# Editing a minibinder against a MarR family regulator

A methionine on one of the target's strands lies between the binder's second and third helices, with a tyrosine nearby and arginines on neighboring target helices. The target, possibly a single domain, is a MarR family EPS-associated transcriptional regulator from Castellaniella sp.

Target sequence: RVLVPGHVMYHPVHPMNINWRLLTVSQHGGSVPNMIDTTYEESHLKVLRLLESDPSLSQRDLSKALGISLGKTNYCVRALLDKGLIKMQDFRNSENKLGYAYLLTPAGLATKAEMTRNFLKIKMREYEALKWEIEILRQEAEES

Starting 63-residue binder: MTPLEKLKKYAKLLEETGKEEYLEKGILAFLDVQGQDIDKEADEAEKIIKKMFKTLREYKEAQ

Computed backbone of the complex, before any changes:
């Protein structure tokens, strides 16, 4: 369910699954072709994670935390807003200062969970490949 | 039209109509202002977007 009662401020402008990413076959002996464009999705996941923990982060705060440009940060935040995964809402402390926050919508929380699981799978495959490489190198160093 | 000019336009339209779509459009313009990394404009945009949220809340409370 979304933050707005029964309805979402959501118009999907750009679908997340671009089939061409699945067609760029792995260049290593891996069988995971969908890893090519992980940096883009990883940034979106990282923004969702940061905003879930602190909805009051500014775009500059996000830029610094992610180590990416303000322009890339702006693009990520805008994409998440356009997809209805976050919403911008006023935040009022009792004394007077009106701020704003980026809150995850129910769709945003669900998407974050899905992306987390998918990225864990990708990262575990990368870890296993690295472990294997290290073991091969270790054995080679021992035999010479 | 600069992103700040767009934000000001939508703030005026929201004030005149009370239509939530102008807050939504204003949010997008606000994001574009913040993406320019020009401190003076970003500060002004923050004041405007905060006022837009207040304006919409006032319209909804009047219902």
């Amino acid at each position: 369910r979304v933050l707005v009662p029964g309805h979402v401020m959501y118009h999907p402008v750009h679908p997340m699954n671009i089939n061409w990413r699945l067609l760029t076959v792995s260049q290593h002996g891996g069988s995971v072709p969908n890893m090519i464009d992980t940096t883009y999705e990883e940034s979106h996941l990282k923004v969702l994670r940061l905003l879930e923990s602190d909805p009051s982060l500014s775009q500059r705060d996000l830029s610094k935390a992610l180590g990416i440009s303000l322009g890339k940060t702006n693009y990520c935040v805008r994409a998440l807003l356009d997809k209805g995964l976050i919403k911008m809402q006023d935040f009022r402390n009792s004394e007077n200062k009106l701020g704003y926050a980026y809150l995850l919508t129910p769709a945003g929380l669900a998407t974050k969970a899905e992306m987390t699981r998918n990225f864990l799978k990708i990262k575990m495959r990368e870890y296993e490949a690295l472990k294997w490489e290290i073991e091969i190198l270790r054995q080679e160093a021992e035999e010479s | 039209m600069t992103p700040l000019e767009k934000l000001k336009k939508y703030a005026k339209l929201l004030e005149e109509t009370g239509k939530e779509e102008y807050l939504e459009k204003g949010i997008l313009a606000f994001l574009d202002v913040q993406g320019q990394d020009i401190d003076k404009e970003a500060d002004e945009a923050e004041k405007i977007i905060k006022k837009m949220f207040k304006t919409l809340r006032e319209y909804k409370e009047a219902q």

The structures are models, and every reported effect on binding comes from computation rather than experiment. Each candidate is compared with the best so far, called the working design. All edits are to the binder.

## E46F

Problem: How does phenylalanine fare in place of this helix 3 glutamate?

Solution: E46F scores below the working design. E46 lies against target Y100 and hydrogen-bonds to it. Phenylalanine cannot make that bond, and the candidate has no reliable placement.

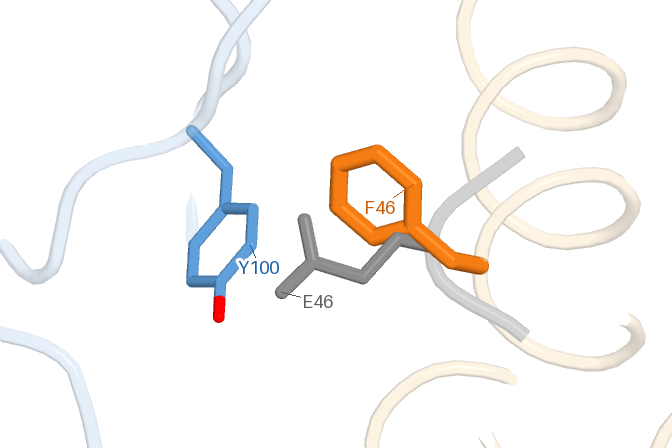
E46F beside target Y100, with the old side chain gray, the new one orange and target residues blue. Dashes in these pictures mark polar contacts in a single prediction; the text counts only contacts that most of the models share.

## E46R

Problem: What about a positive charge there?

Solution: E46R also scores below, and its position is uncertain. Both replacements are larger than glutamate and lack its negative charge, so either property may matter beside target Y100.

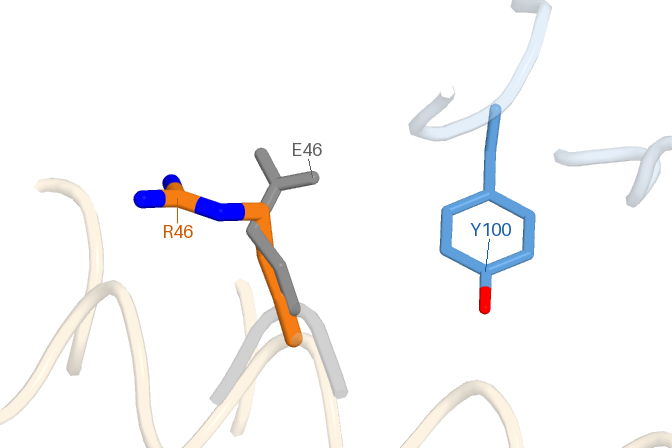
E46R with target Y100.

## E24Q/I27V/I49K

Problem: What follows from an amide and a smaller side chain in helix 2, plus lysine in helix 3?

Solution: The candidate scores below the working design. E24 has no stable contact, but I27 and I49 both touch target M88. Shrinking one and charging the other may spoil that nonpolar patch, though no dependable complex emerges to show it.

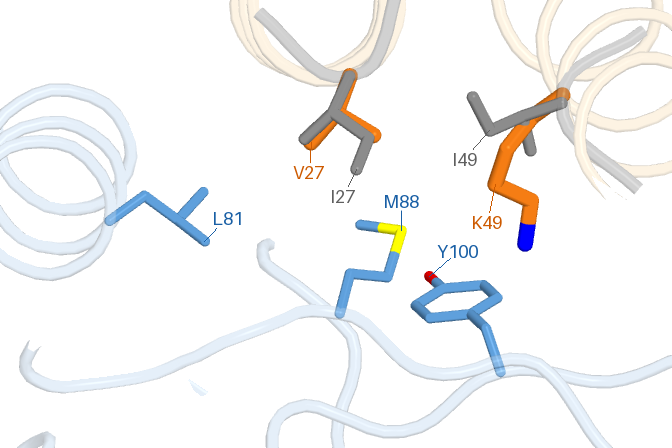
I49K and I27V with target L81, M88 and Y100.

## E24D/K50M

Problem: How does a shorter acid at 24 combine with methionine at 50?

Solution: This pair scores above the working design and is carried forward. Position 24 still lacks a steady partner. K50 touches target L98 and hydrogen-bonds to its backbone, whereas M50 lies across target D90, L98 and G99. Broader packing may outweigh losing that bond and the one from E46 to target Y100, but neither edit is tested alone.

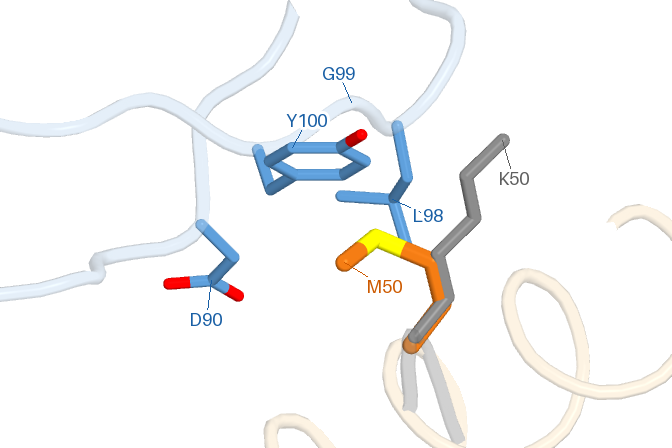
K50M with target D90, L98, G99 and Y100.

## D24F/L28M/I49L

Problem: What happens with hydrophobic replacements at these positions?

Solution: Together they score above the working design and are kept. F24 grazes target L81 and D82. M28 retains leucine's packing and backbone hydrogen bond with target R78 while also reaching L81 and D82, and L49 stays against target M88. Fuller coverage of the target helix plausibly helps.

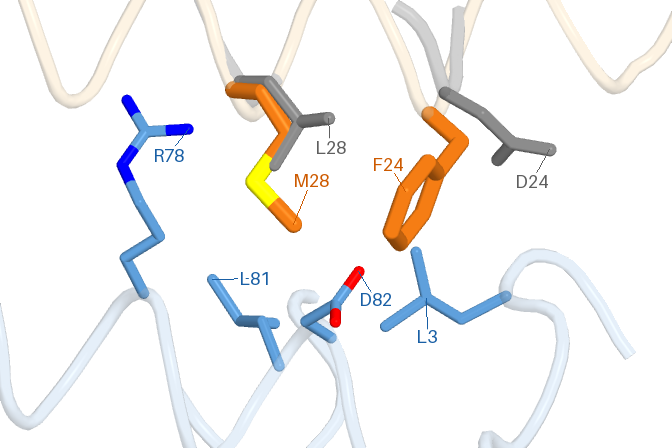
L28M and D24F with target R78, L81 and D82.

## Q34E

Problem: Does an acid suit this helix 2 position?

Solution: Q34E scores above the working design and replaces it. Glutamine only brushes target Q59, L70 and Y100. Glutamate, a stronger acceptor of similar size, hydrogen-bonds to Q59 and Y100, which probably explains the gain.

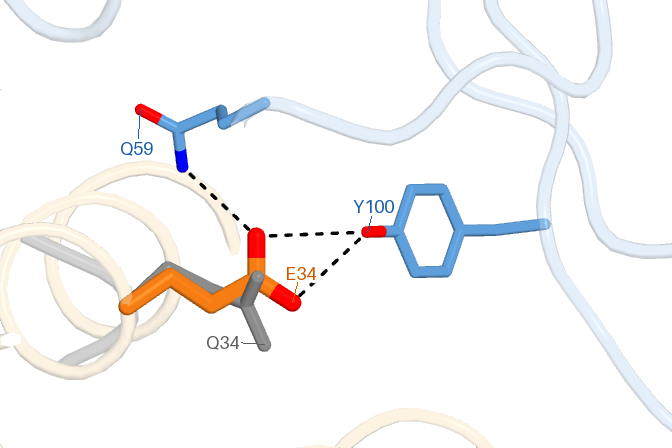
Q34E with target Q59 and Y100.

## D32A/R57K

Problem: What comes of removing an acid and exchanging one base for another?

Solution: The result scores below the working design. A32 cannot form aspartate's salt bridge to target R78, and binder M28 loses its backbone bond to R78 and its contact with target D82. K57 preserves the salt bridge to target D90, making D32A the likelier cause.

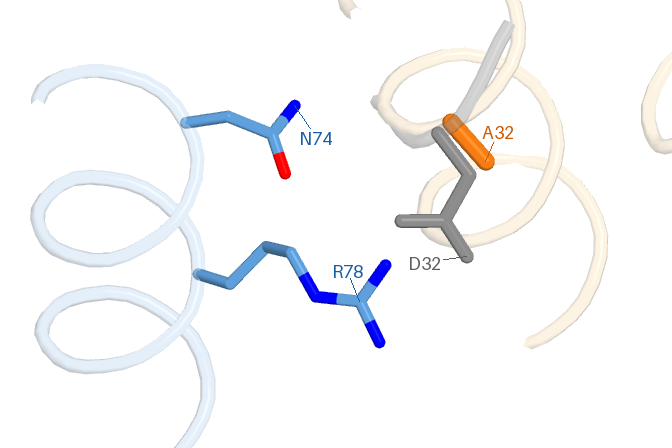
D32A with target N74 and R78.

## G35I/L49V/F53N

Problem: Can a larger residue in helix 2 be combined with smaller ones in helix 3?

Solution: This candidate scores below the working design. Glycine hardly meets the target, while I35 contacts target Q59, L70 and N74 and bonds through backbone to R60. V49 still reaches target M88. However, N53 gives up most of phenylalanine's coverage of target M88, Q89 and D90, and binder D37 leaves target L70. These losses may outweigh the gains.

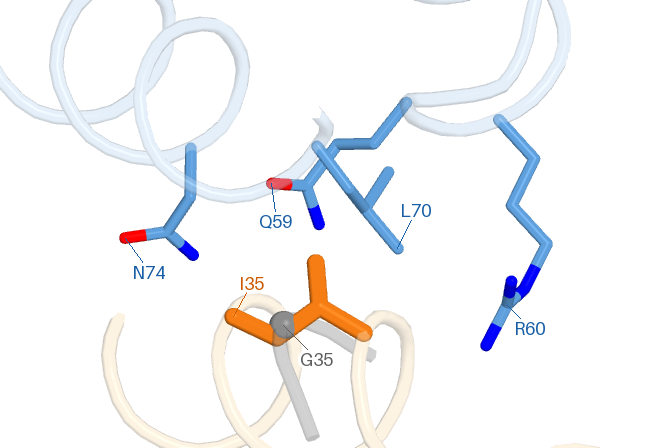
G35I with target Q59, R60, L70 and N74.

## F30V

Problem: Can valine stand in for this helix 2 ring?

Solution: F30V scores far below the working design. F30 spans target M88 and Y100, while valine only skims Y100. Binder L49 gains contact with Y100 but apparently cannot make up for the ring.

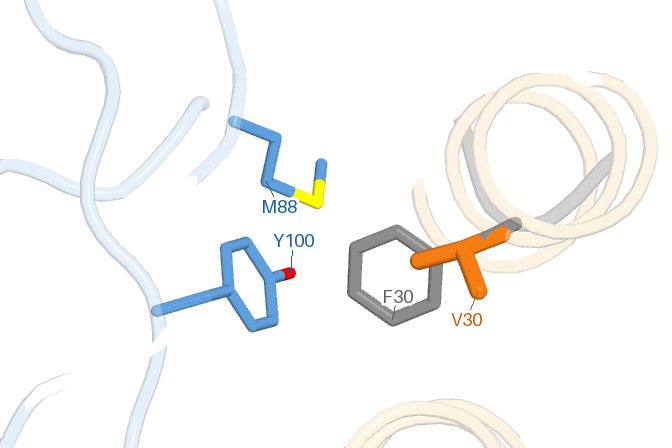
F30V with target M88 and Y100.

## F30L

Problem: Does the larger leucine behave differently?

Solution: It too scores far below, with no trustworthy placement. Both results suggest that target M88 and Y100 favor a broad aromatic face over a branched hydrophobic group.

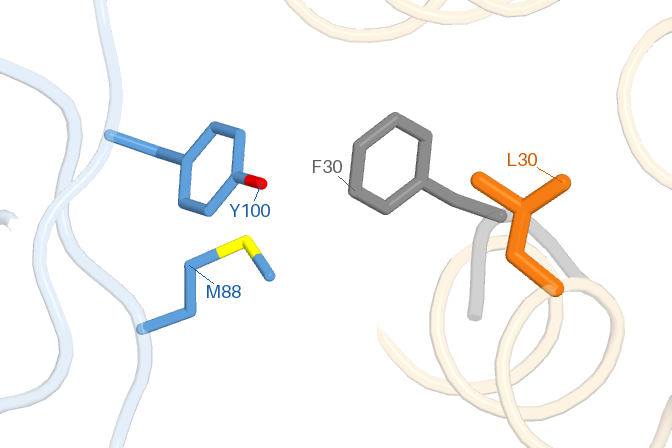
F30L laid onto the earlier design's pose, with target M88 and Y100.

## I27M/L49A/F53L

Problem: What if these residues change shape but stay nonpolar?

Solution: The combination scores far below the working design. All three originals touch target M88, and the candidate cannot be positioned with confidence. Lost volume at 49 and 53 may leave a gap, though no single edit can be blamed.

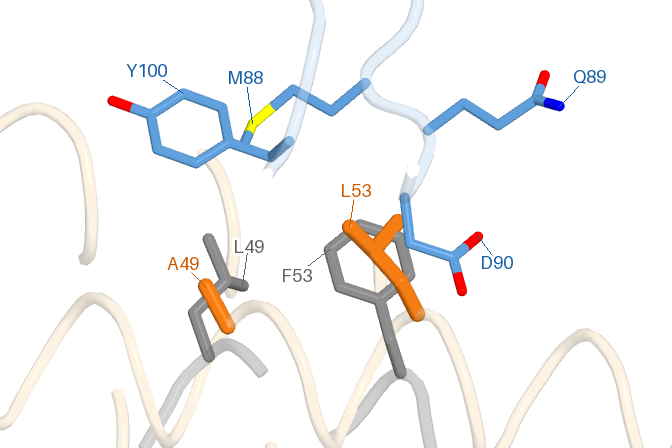
F53L and L49A with target M88, Q89, D90 and Y100.

## D37R

Problem: How does reversing a charge in the loop between helices 2 and 3 turn out?

Solution: D37R scores far below the working design. Contact with target L70 survives, but the salt bridge to target R60 disappears, and the two arginines probably repel.

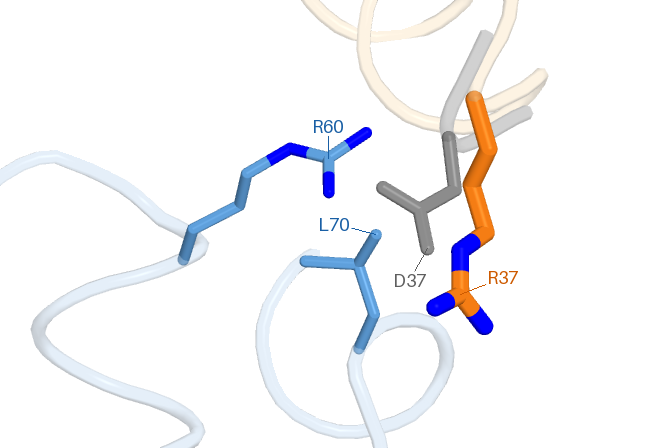
D37R with target R60 and L70.

## L31I

Problem: Does moving a side-chain branch in helix 2 matter?

Solution: L31I scores above the working design and is adopted. Both residues nestle against target V77, R78 and L81, with backbone hydrogen bonds to target Q59 and N74. The unchanged contacts do not explain the gain.

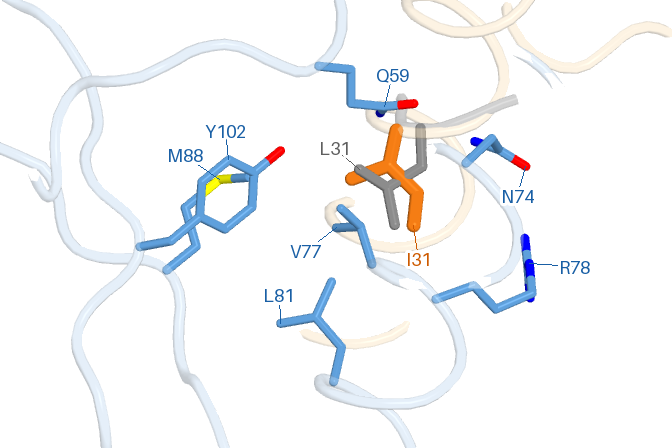
L31I with target Q59, N74, V77, R78 and L81.

## F53S

Problem: What does a small polar residue do at this helix 3 position?

Solution: Serine scores far below the working design, leaving the binding arrangement unresolved. F53 covers target M88, Q89 and D90, an area serine is presumably too small to fill.

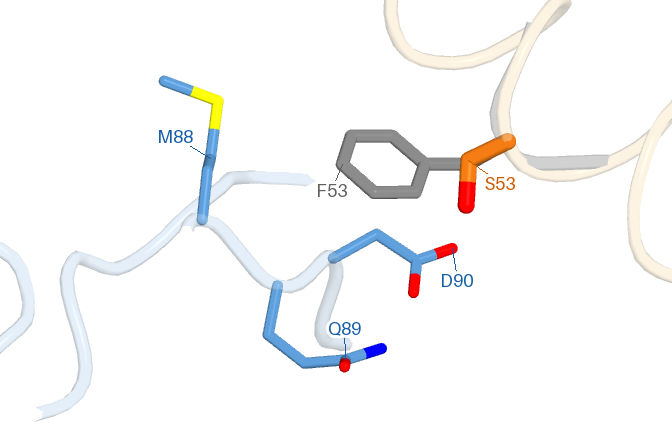
F53S laid onto the earlier design's pose, with target M88, Q89 and D90.

## M28Y/D39E/R57H

Problem: How do tyrosine, a longer acid and histidine fare together?

Solution: They score below the working design. Y28 stays against target R78 and L81, trading the backbone bond to R78 for a hydrogen bond to target D82. The salt bridges from 39 to target R60 and from 57 to target D90 both vanish, a likely cost.

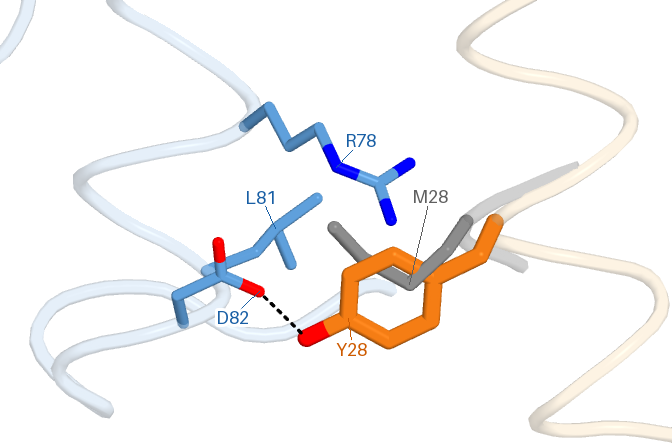
M28Y with target R78, L81 and D82.

## L49A

Problem: What does alanine at 49 do by itself?

Solution: L49A scores below the working design. Leucine reaches target M88, whereas alanine has no lasting contact, so side-chain length seems to count here.

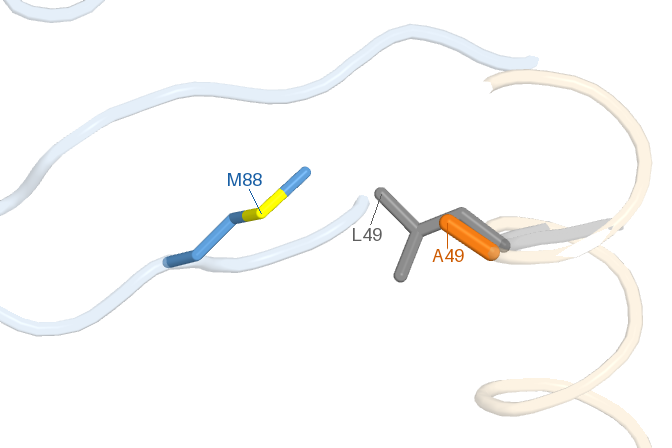
L49A with target M88.

## F24P

Problem: What happens when proline enters helix 2?

Solution: F24P scores about level with the working design and is not kept. F24 lightly touches target L81 and D82, but P24 meets target I18 and L23, and binder I27 gains target W20. These new partners suggest a different arrangement, so the tie says little about proline at the original site.

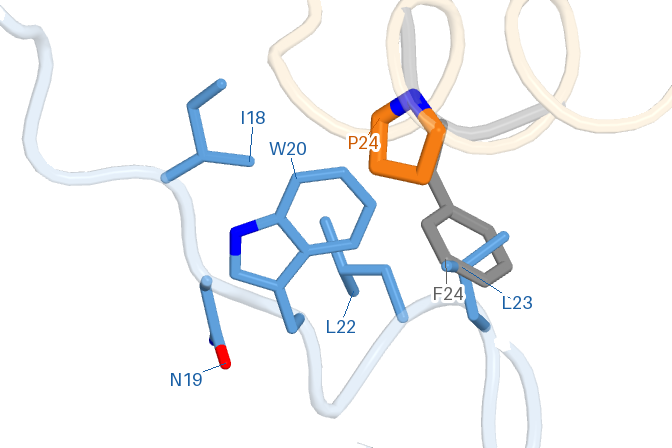
F24P with the old binder laid onto the new pose, near target I18, N19, W20, L22 and L23.

## I27Y/M50T

Problem: How does enlarging 27 while shortening 50 work out?

Solution: The pair scores far below the working design. Y27 still contacts target M88, but T50 keeps only target L98, losing methionine's reach to G99 and Y100. Either that loss or a poorly fitting tyrosine could be responsible.

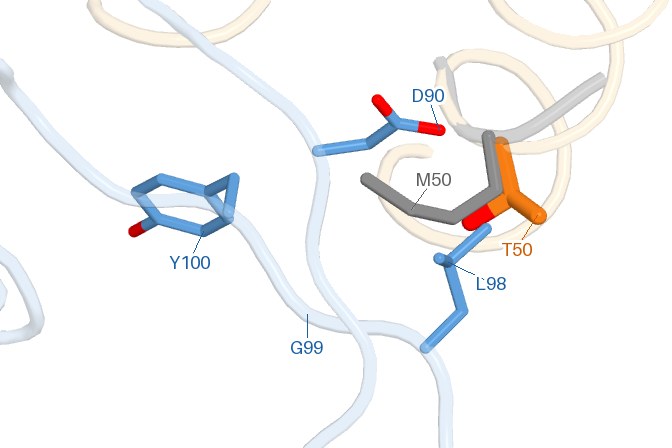
M50T with target D90, L98, G99 and Y100.

## G35A

Problem: What does adding a methyl group late in helix 2 achieve?

Solution: G35A scores above the working design and is kept. Glycine only grazes target Q59, L70 and N74, while alanine settles against N74. Its greater preference for helices may also help.

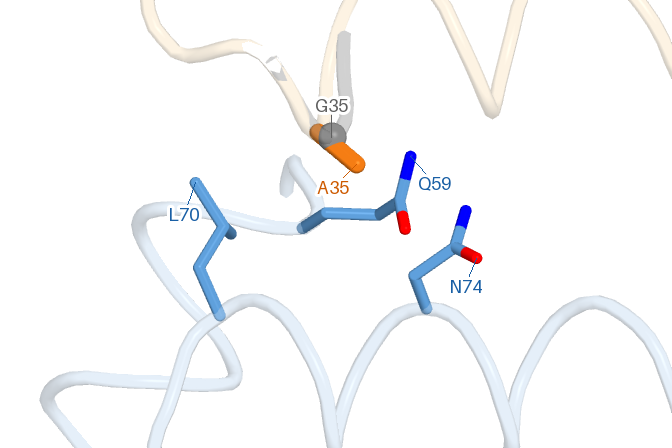
G35A with target Q59, L70 and N74.

## The final design

The G35A candidate is the best overall. It carries E24F/L28M/L31I/Q34E/G35A/I49L/K50M and scores far above the start, with a confidently predicted interface.

Final sequence: MTPLEKLKKYAKLLEETGKEEYLFKGIMAFIDVEAQDIDKEADEAEKILMKMFKTLREYKEAQ

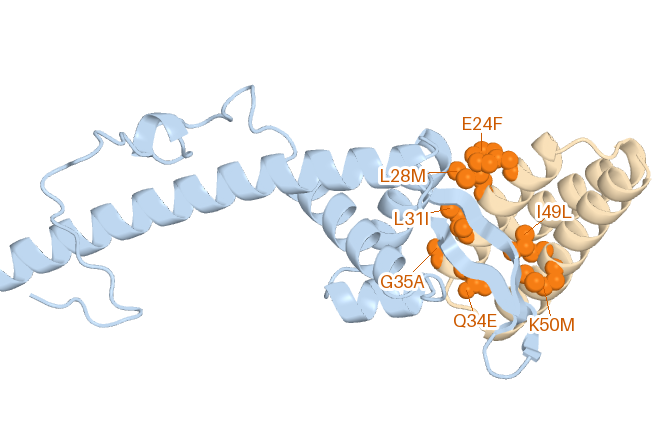
The final complex, with the target pale blue, the binder pale orange and side chains that differ from the start as orange spheres.

## What this target wants

The predictions favor a hydrophobic cluster around target M88: aromatic rings at binder positions 30 and 53, supported by I27 and L49. Beside it, a long, flexible M50 covers target L98, G99 and Y100. Along the target helix, they favor F24, M28 and I31 against L81, and alanine at 35 against N74.

They also favor complementary charges: binder D32 opposite target R78, D37 and D39 opposite target R60, and R57 opposite target D90. Glutamate is preferred at 46 and 34, although the hydrogen bonds of E34 are not evident in the final model.

The changes to avoid for predicted binding are shrinking the rings at 30 or 53, trimming 49 to alanine, putting a bulky residue at 46, and placing a positive charge at 37.